The target is a PAS domain-containing protein from Pseudomonadota.

Target sequence: MSIDERHEELRNRAEQVVNFSPQEIKNITPEEIQRLFYDLQVYQIELQMQNDELQKTQLELSQANNRYSFIYHCLPIGIVILDHLGFIEQINHAFAKMLGVKSALLVKKHFSKFIFEEDKNIFIQRFEPIFKSPEGKFMQLRLQNDSKVSPVLIQCNVYDESDNISSDTNLKQRKIVFSITDLSGITVGQ

Starting binder sequence: SLPHYPRVIRRLQRILRRLARVLEVLPEELIAKEKGLGSVDPETKAQLEALLKELQEMKAADYSDFSENNYNTAMTQITVLIAFIQFLLEKIN

The two are predicted to dock like this:
Amino acid sequence: MSIDERHEELRNRAEQVVNFSPQEIKNITPEEIQRLFYDLQVYQIELQMQNDELQKTQLELSQANNRYSFIYHCLPIGIVILDHLGFIEQINHAFAKMLGVKSALLVKKHFSKFIFEEDKNIFIQRFEPIFKSPEGKFMQLRLQNDSKVSPVLIQCNVYDESDNISSDTNLKQRKIVFSITDLSGITVGQ
Amino acid sequence: SLPHYPRVIRRLQRILRRLARVLEVLPEELIAKEKGLGSVDPETKAQLEALLKELQEMKAADYSDFSENNYNTAMTQITVLIAFIQFLLEKIN
Repeated sequence: MSIDERHEELRNRAEQVVNFSPQEIKNITPEEIQRLFYDLQVYQIELQMQNDELQKTQLELSQANNRYSFIYHCLPIGIVILDHLGFIEQINHAFAKMLGVKSALLVKKHFSKFIFEEDKNIFIQRFEPIFKSPEGKFMQLRLQNDSKVSPVLIQCNVYDESDNISSDTNLKQRKIVFSITDLSGITVGQ
Repeated sequence: SLPHYPRVIRRLQRILRRLARVLEVLPEELIAKEKGLGSVDPETKAQLEALLKELQEMKAADYSDFSENNYNTAMTQITVLIAFIQFLLEKIN
């Protein structure tokens, strides 16, 4: 919107508030002038209060979003969101760091690609039952990139579709969340 | 210097206070004029003209540094006051 278009829009809104016509000007009494001024003052206070509240709400939203981004990317727990076929849709930085692989190389890949070869069959056989009913389910398996094998605990949960920004009324696209804890620093009963 | 939103709001508040003082006397002067018993004091009219000039200068300033919300809030108030004072000056004539 150009500056000239903004000025015209604002003038039109102001005229709606004041609502003057040439004939109304002639008919307005001196007592009505005081009422009009009072109404104008109230309107201006309301505009200032509305602007202040909008600024406050925008700041609070920005701060919440920054906090979410920090938690999501910086917690030591790997987070992976998977589709119904086991493909990675989203990860946090902790998971990428856990594998030592850049995030761009992980998204859109099948999760089984990063599982130690001997453990892949465990994931493949269990994925469909877990996807159907993920709460309370877990897997202990080894993740692998080219040079490193890492034992992990994977805890499963439903990814809440109410967080989906899409307004699509199509069929629900269910997803799951893996919370992945690196076990390599933990001494388990020898 | 360039407009700054809190400064513009404070300036509008001062203009409102000056306008309120004009409106302490203007209704009675308009009643007397309507009855043929007098005219509006030239000082009253001059005060309205000074307020109008100040608001018109404020409207013409460069607000490119304002957020959309600050611009809309400030400019709506300026525009409404200009219209109101122009209405008062028209009643005086």

All structures and binding outcomes described here are computed predictions, not laboratory measurements.

## Round 1: position 13

What does the binder mutation p.Gln13Thr do in helix 1?

Result: Computed binding goes down, so the start remains the running best. Gln13 only grazes the target's Gln48, and the variant cannot be placed reliably. That faint contact explains little, though threonine's branched side chain may suit the helix less well.

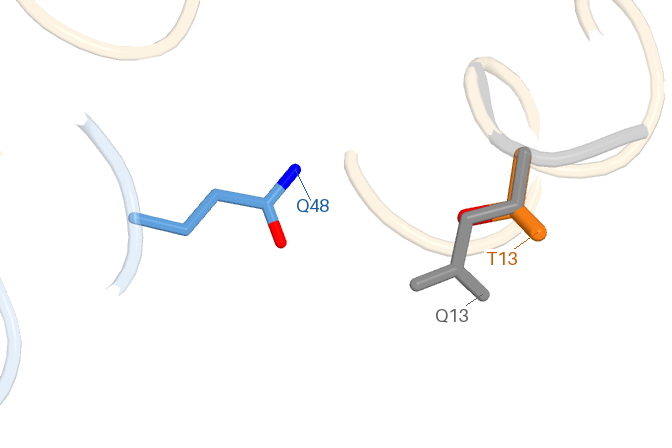
Binder mutation p.Gln13Thr on the earlier pose, with the old side chain gray, the new one orange and the target's Gln48 blue. Dashes in these pictures mark polar contacts in a single prediction; the description keeps to bonds found in a majority of the models.

## Round 2: position 84

How does p.Phe84Gly, in helix 3, fare?

Result: It sends computed binding down and is not kept. Phe84 rests against the target's Phe37 and Leu40, whereas the variant's placement is uncertain. Glycine probably leaves this hydrophobic patch uncovered and loosens the helix.

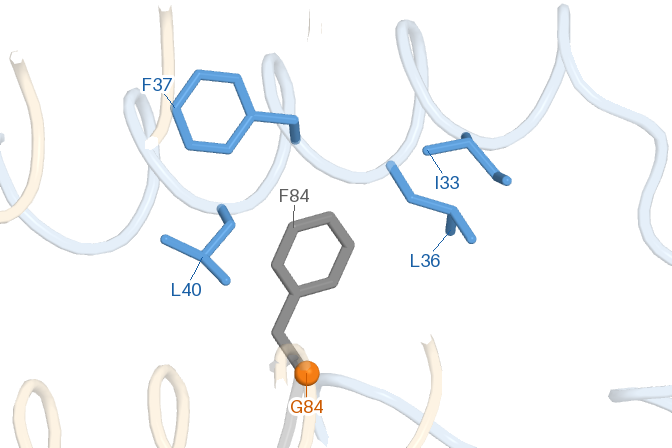
Mutation p.Phe84Gly on the earlier pose, with target residues Ile33, Leu36, Phe37 and Leu40.

## Round 3: position 27

What follows from p.Pro27Val in helix 1?

Result: Computed binding goes up, making this the running best. Valine meets the target's Pro30 and Gln34, as proline does. Binder residues Leu23 and Lys91 now reach target Ile33, while Leu23 loses a backbone hydrogen bond to target Gln34. Removing proline may let the helix settle more favorably while keeping a compact, nonpolar contact.

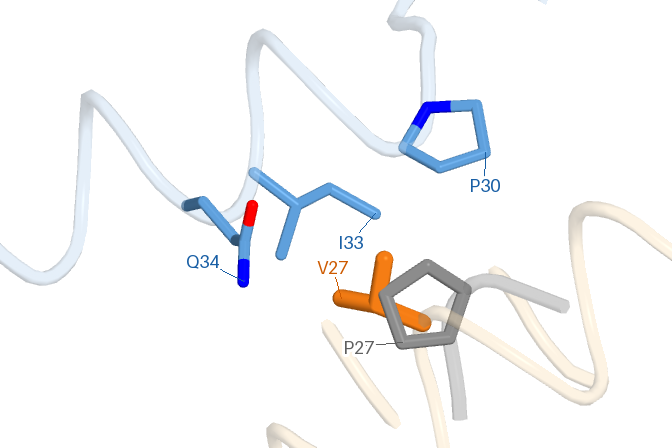
Mutation p.Pro27Val beside target residues Pro30, Ile33 and Gln34.

## Round 4: positions 6, 23 and 90

What if p.Pro6Arg and p.Leu23Val in helix 1 join p.Glu90Ala in helix 3?

Result: Computed binding holds about steady, and none is carried forward. Neither residue at position 6 has a lasting target contact. The shorter Val23 keeps the target's Phe37 but loses its Ile33, and Ala90 touches target Ile25 as glutamate does.

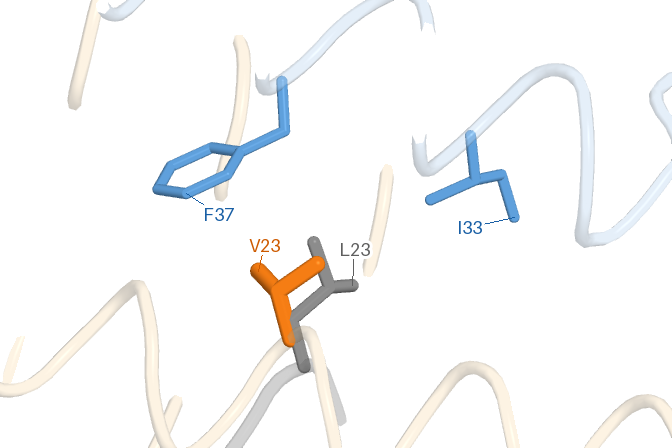
Mutation p.Leu23Val with target residues Ile33 and Phe37.

## Round 5: positions 16, 80 and 84

How does p.Leu16Thr in helix 1 combine with p.Val80Leu and p.Phe84Trp in helix 3?

Result: Computed binding goes up sharply, and all three enter the running best. Position 16 trades contact with target Phe37 for a hydrogen bond to target Gln44. Val80 reaches only the target's Leu40, while Leu80 adds its Ala14, Glu15 and Tyr43. Trp84 retains target Val17, Phe37 and Leu40, adds Ile33 and Leu36, and hydrogen-bonds to the backbone of Ala14. Fuller packing and a matched polar partner may outweigh contacts lost elsewhere, but no single mutation can be credited.

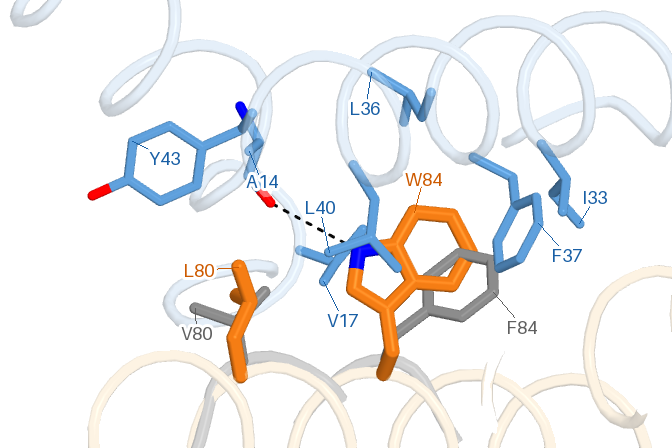
Mutations p.Phe84Trp and p.Val80Leu among target residues Ala14, Val17, Ile33, Leu36, Phe37, Leu40 and Tyr43.

## Round 6: positions 23 and 84

What happens with p.Leu23Val and the reversal p.Trp84Phe?

Result: Together they take computed binding up, giving a new running best. Val23 again keeps target Phe37 and loses Ile33. Phe84 gives up target Ile33 and the bond to Ala14, but still lies against Val17, Leu36, Phe37 and Leu40. Elsewhere, the target's Gln48 gains contact with binder Ile9 and hydrogen-bonds to binder Gln13 instead of Tyr5. The smaller side chains may let the helices reseat, although their effects cannot be separated.

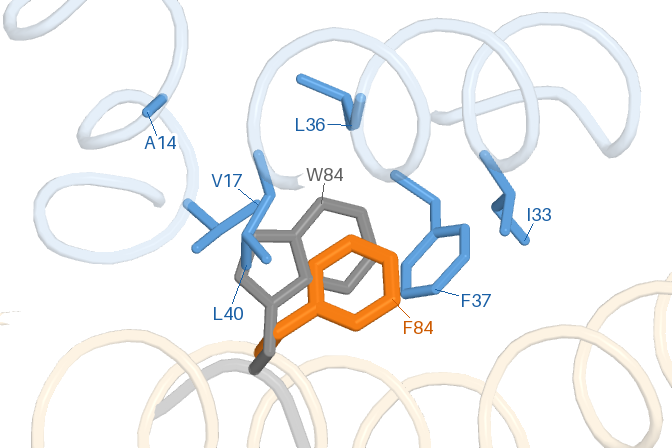
Mutation p.Trp84Phe with target residues Ala14, Val17, Ile33, Leu36, Phe37 and Leu40.

## Round 7: positions 27 and 70

What is the effect of p.Val27Tyr in helix 1 with p.Asn70Phe in helix 3?

Result: Computed binding goes far down, and both are dropped. Val27 nestles against target Pro30, Ile33 and Gln34, and Asn70 hydrogen-bonds to target Asn51 and Gln55. No dependable complex emerges for the variant. Tyrosine may crowd its site and phenylalanine cannot make asparagine's side-chain bonds, so either could contribute.

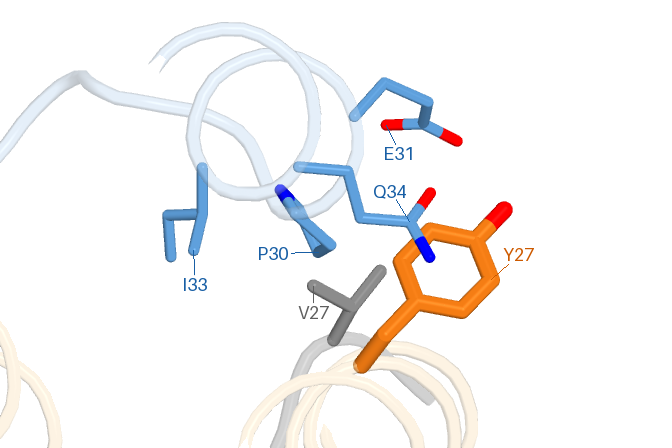
Mutation p.Val27Tyr near target residues Pro30, Glu31, Ile33 and Gln34.

## Round 8: positions 13 and 34

How do p.Gln13Met and p.Glu34Trp, both in helix 1, perform?

Result: There is little change in computed binding, and the running best stands. Met13 replaces a hydrogen bond to target Gln48 with packing against target Gln44, perhaps an even trade. Trp34 does not maintain glutamate's contact with target Pro30.

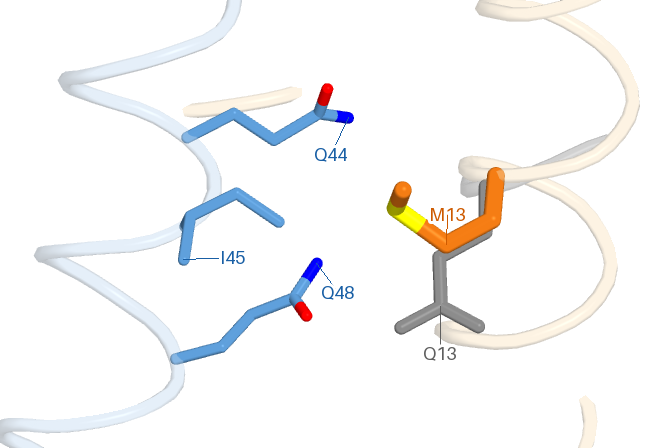
Mutation p.Gln13Met with target residues Gln44, Ile45 and Gln48.

## Round 9: positions 5 and 80

What comes of p.Tyr5Glu in helix 1 plus p.Leu80Lys in helix 3?

Result: The pair drives computed binding steeply down and is set aside. Tyr5 hydrogen-bonds to target Asn51, and Leu80 touches target Glu15 and Tyr43; the variant's contacts are uncertain. Glutamate may fall short of tyrosine's partner, or lysine's charge may be costly to bury, even near the target's Glu15.

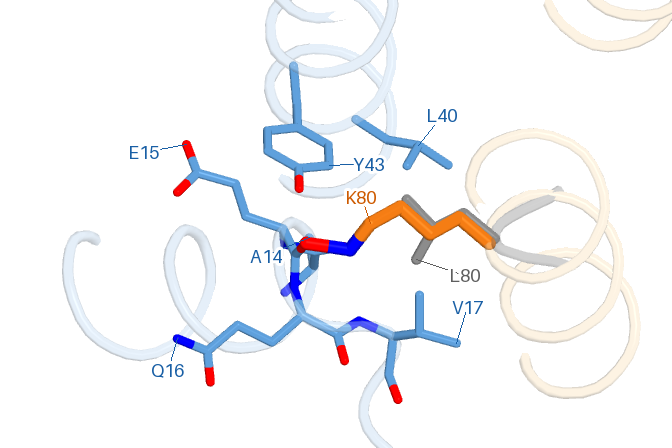
Mutation p.Leu80Lys among target residues including Ala14, Glu15, Leu40 and Tyr43.

## Round 10: position 34

What does p.Glu34Asp do by itself?

Result: Computed binding stays roughly level, and Glu34 is retained. The shorter aspartate only brushes the target's Pro30, which glutamate leans on, suggesting that this contact matters little.

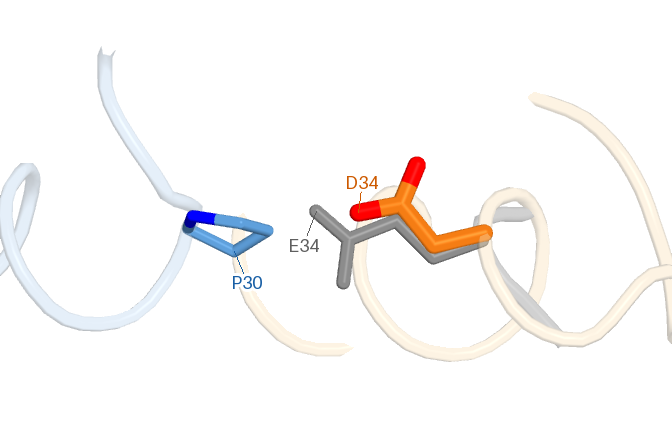
Mutation p.Glu34Asp beside the target's Pro30.

## Round 11: positions 69 and 79

Where do p.Asn69Gln and p.Thr79Ile, both in helix 3, lead?

Result: Computed binding goes down markedly, so neither is kept. Asn69 skims target Asn51, Leu54 and Gln58, while Gln69 settles against that leucine. Position 79 has no persistent contact either way. Among other shifts, binder Val27 loses target Gln34, and binder Lys91 stops packing against target Ile25. These modest changes do not explain so large a fall.

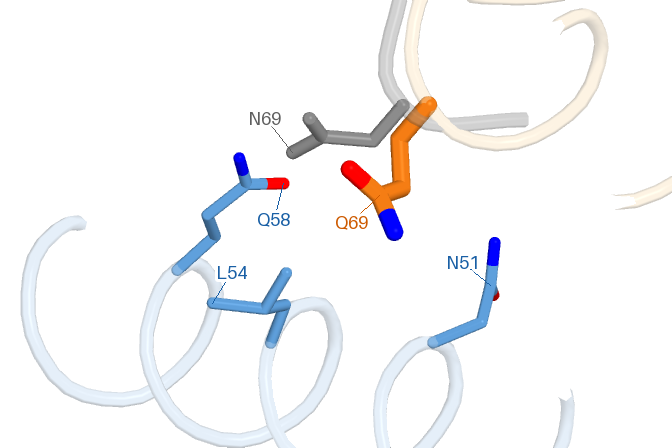
Mutation p.Asn69Gln with target residues Asn51, Leu54 and Gln58.

## Round 12: positions 27 and 84

How does the binder respond to p.Val27Glu with p.Phe84His?

Result: Its computed binding goes down a long way, leaving the running best unchanged. Val27 covers target Pro30, Ile33 and Gln34, and Phe84 sits among target Val17, Leu36, Phe37 and Leu40. The variant has no trustworthy bound arrangement. Both mutations bring polar groups to largely hydrophobic surfaces, a plausible cause.

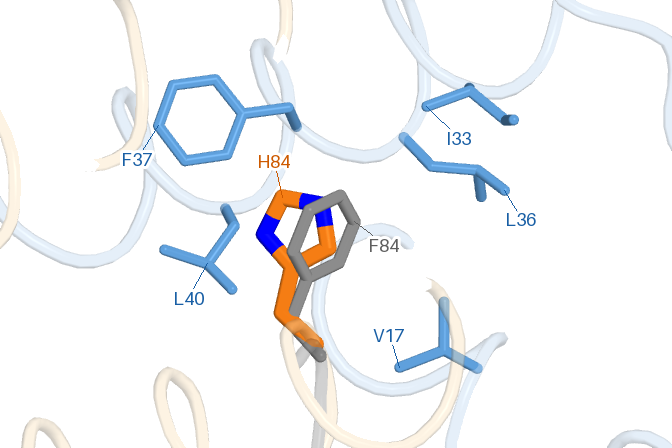
Mutation p.Phe84His on the earlier pose, with target residues Val17, Ile33, Leu36, Phe37 and Leu40.

## Round 13: positions 27, 31 and 87

What about p.Val27Asn and p.Ile31Arg in helix 1, with p.Phe87Trp in helix 3?

Result: Computed binding goes down heavily, and all three are discarded. Asn27 and Arg31 lose their predecessors' steady contacts around target Pro30. Trp87 keeps target Ile25, Ile28 and Ile33, adding Pro30 and a hydrogen bond to the backbone of Ile28, but leaves Val17, Phe20 and Leu36. The combined loss of nonpolar packing probably outweighs the new bond.

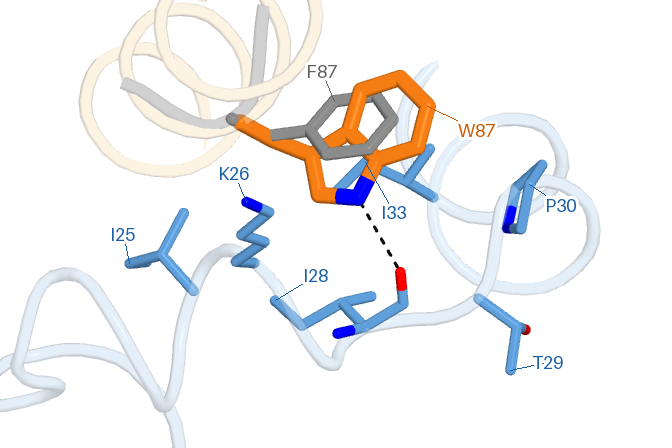
Mutation p.Phe87Trp, with the old binder laid onto the new pose, near target residues including Ile25, Ile28, Pro30 and Ile33.

## Round 14: position 80

What does p.Leu80Trp do alone?

Result: It brings computed binding down, so Leu80 stays. Tryptophan keeps leucine's contacts with target Glu15 and Tyr43 and adds Ala14, Leu40 and Leu47. Touching more residues need not mean fitting better, and the ring may be too bulky here.

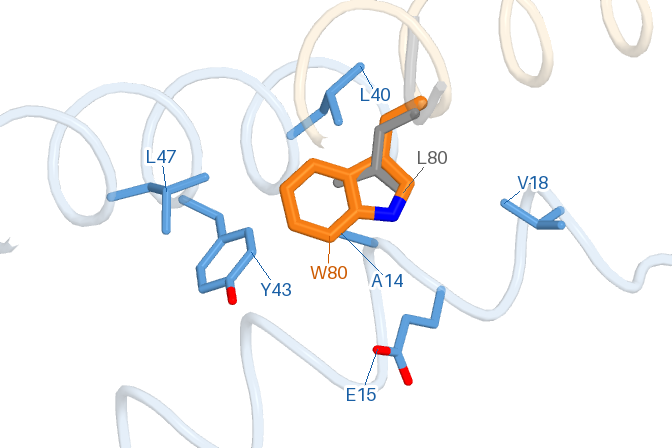
Mutation p.Leu80Trp with target residues Ala14, Glu15, Val18, Leu40, Tyr43 and Leu47.

## Round 15: positions 19, 30 and 77

What happens when p.Leu19Thr and p.Leu30Glu in helix 1 accompany p.Gln77Ile in helix 3?

Result: Computed binding goes sharply down, and none is adopted. Leu19 contacts target Phe37, Leu30 contacts target Pro30, and Gln77 hydrogen-bonds to target Gln44 and Gln48. The variant cannot be positioned with confidence. Each mutation swaps polar and nonpolar character, so any could mismatch its site.

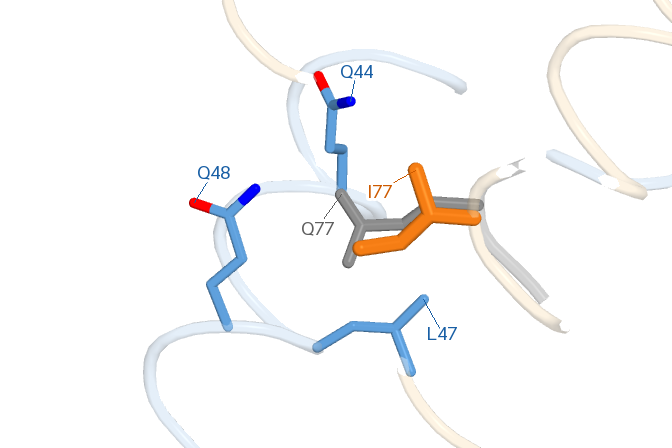
Mutation p.Gln77Ile on the earlier pose, with target residues Gln44, Leu47 and Gln48.

## Which design is best overall?

The round 6 design leads, with computed binding far above the start and a confidently predicted interface. It carries p.Leu16Thr, p.Leu23Val, p.Pro27Val and p.Val80Leu.

Final binder sequence: SLPHYPRVIRRLQRITRRLARVVEVLVEELIAKEKGLGSVDPETKAQLEALLKELQEMKAADYSDFSENNYNTAMTQITLLIAFIQFLLEKIN

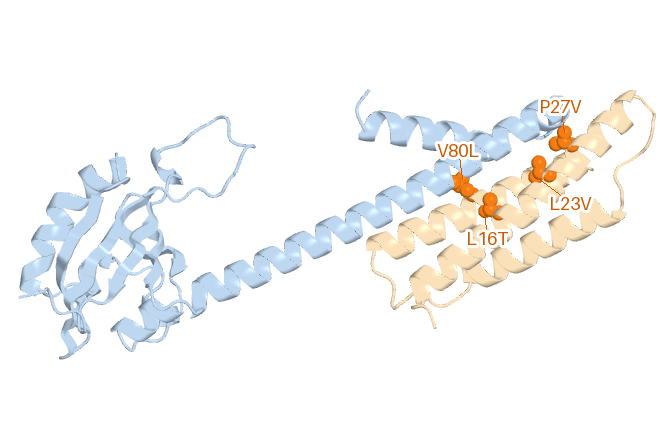
The final complex, with the target pale blue, the binder pale orange and side chains that differ from the start as orange spheres.

## What does this target want from a binder?

The predictions favor a hydrophobic face on helices 1 and 3. Binder Phe84 covers the patch around target Phe37 and Leu40, and binder Phe87 extends the cover toward target Phe20 and Ile25. Leucine is preferred to tryptophan at binder position 80. Compact Val27, with binder Leu30 and Ile31, suits the surface around target Pro30, while binder Leu19, Ala20 and Val23 meet target Phe37.

Along the target's Gln44, Gln48, Asn51 and Gln55, the favored design offers hydrogen-bonding partners: Tyr5, Gln13, Thr16, Asn70 and Gln77. Binder position 13 also appears to accept methionine, and position 34 seems tolerant.

In the binder, the predictions disfavor threonine at 13, proline at 27 and glycine at 84. Less certainly, because those mutations come in groups, they also disfavor pairing Gln69 with Ile79, putting polar or charged side chains on the hydrophobic face, and replacing Asn70 or Gln77 with nonpolar residues.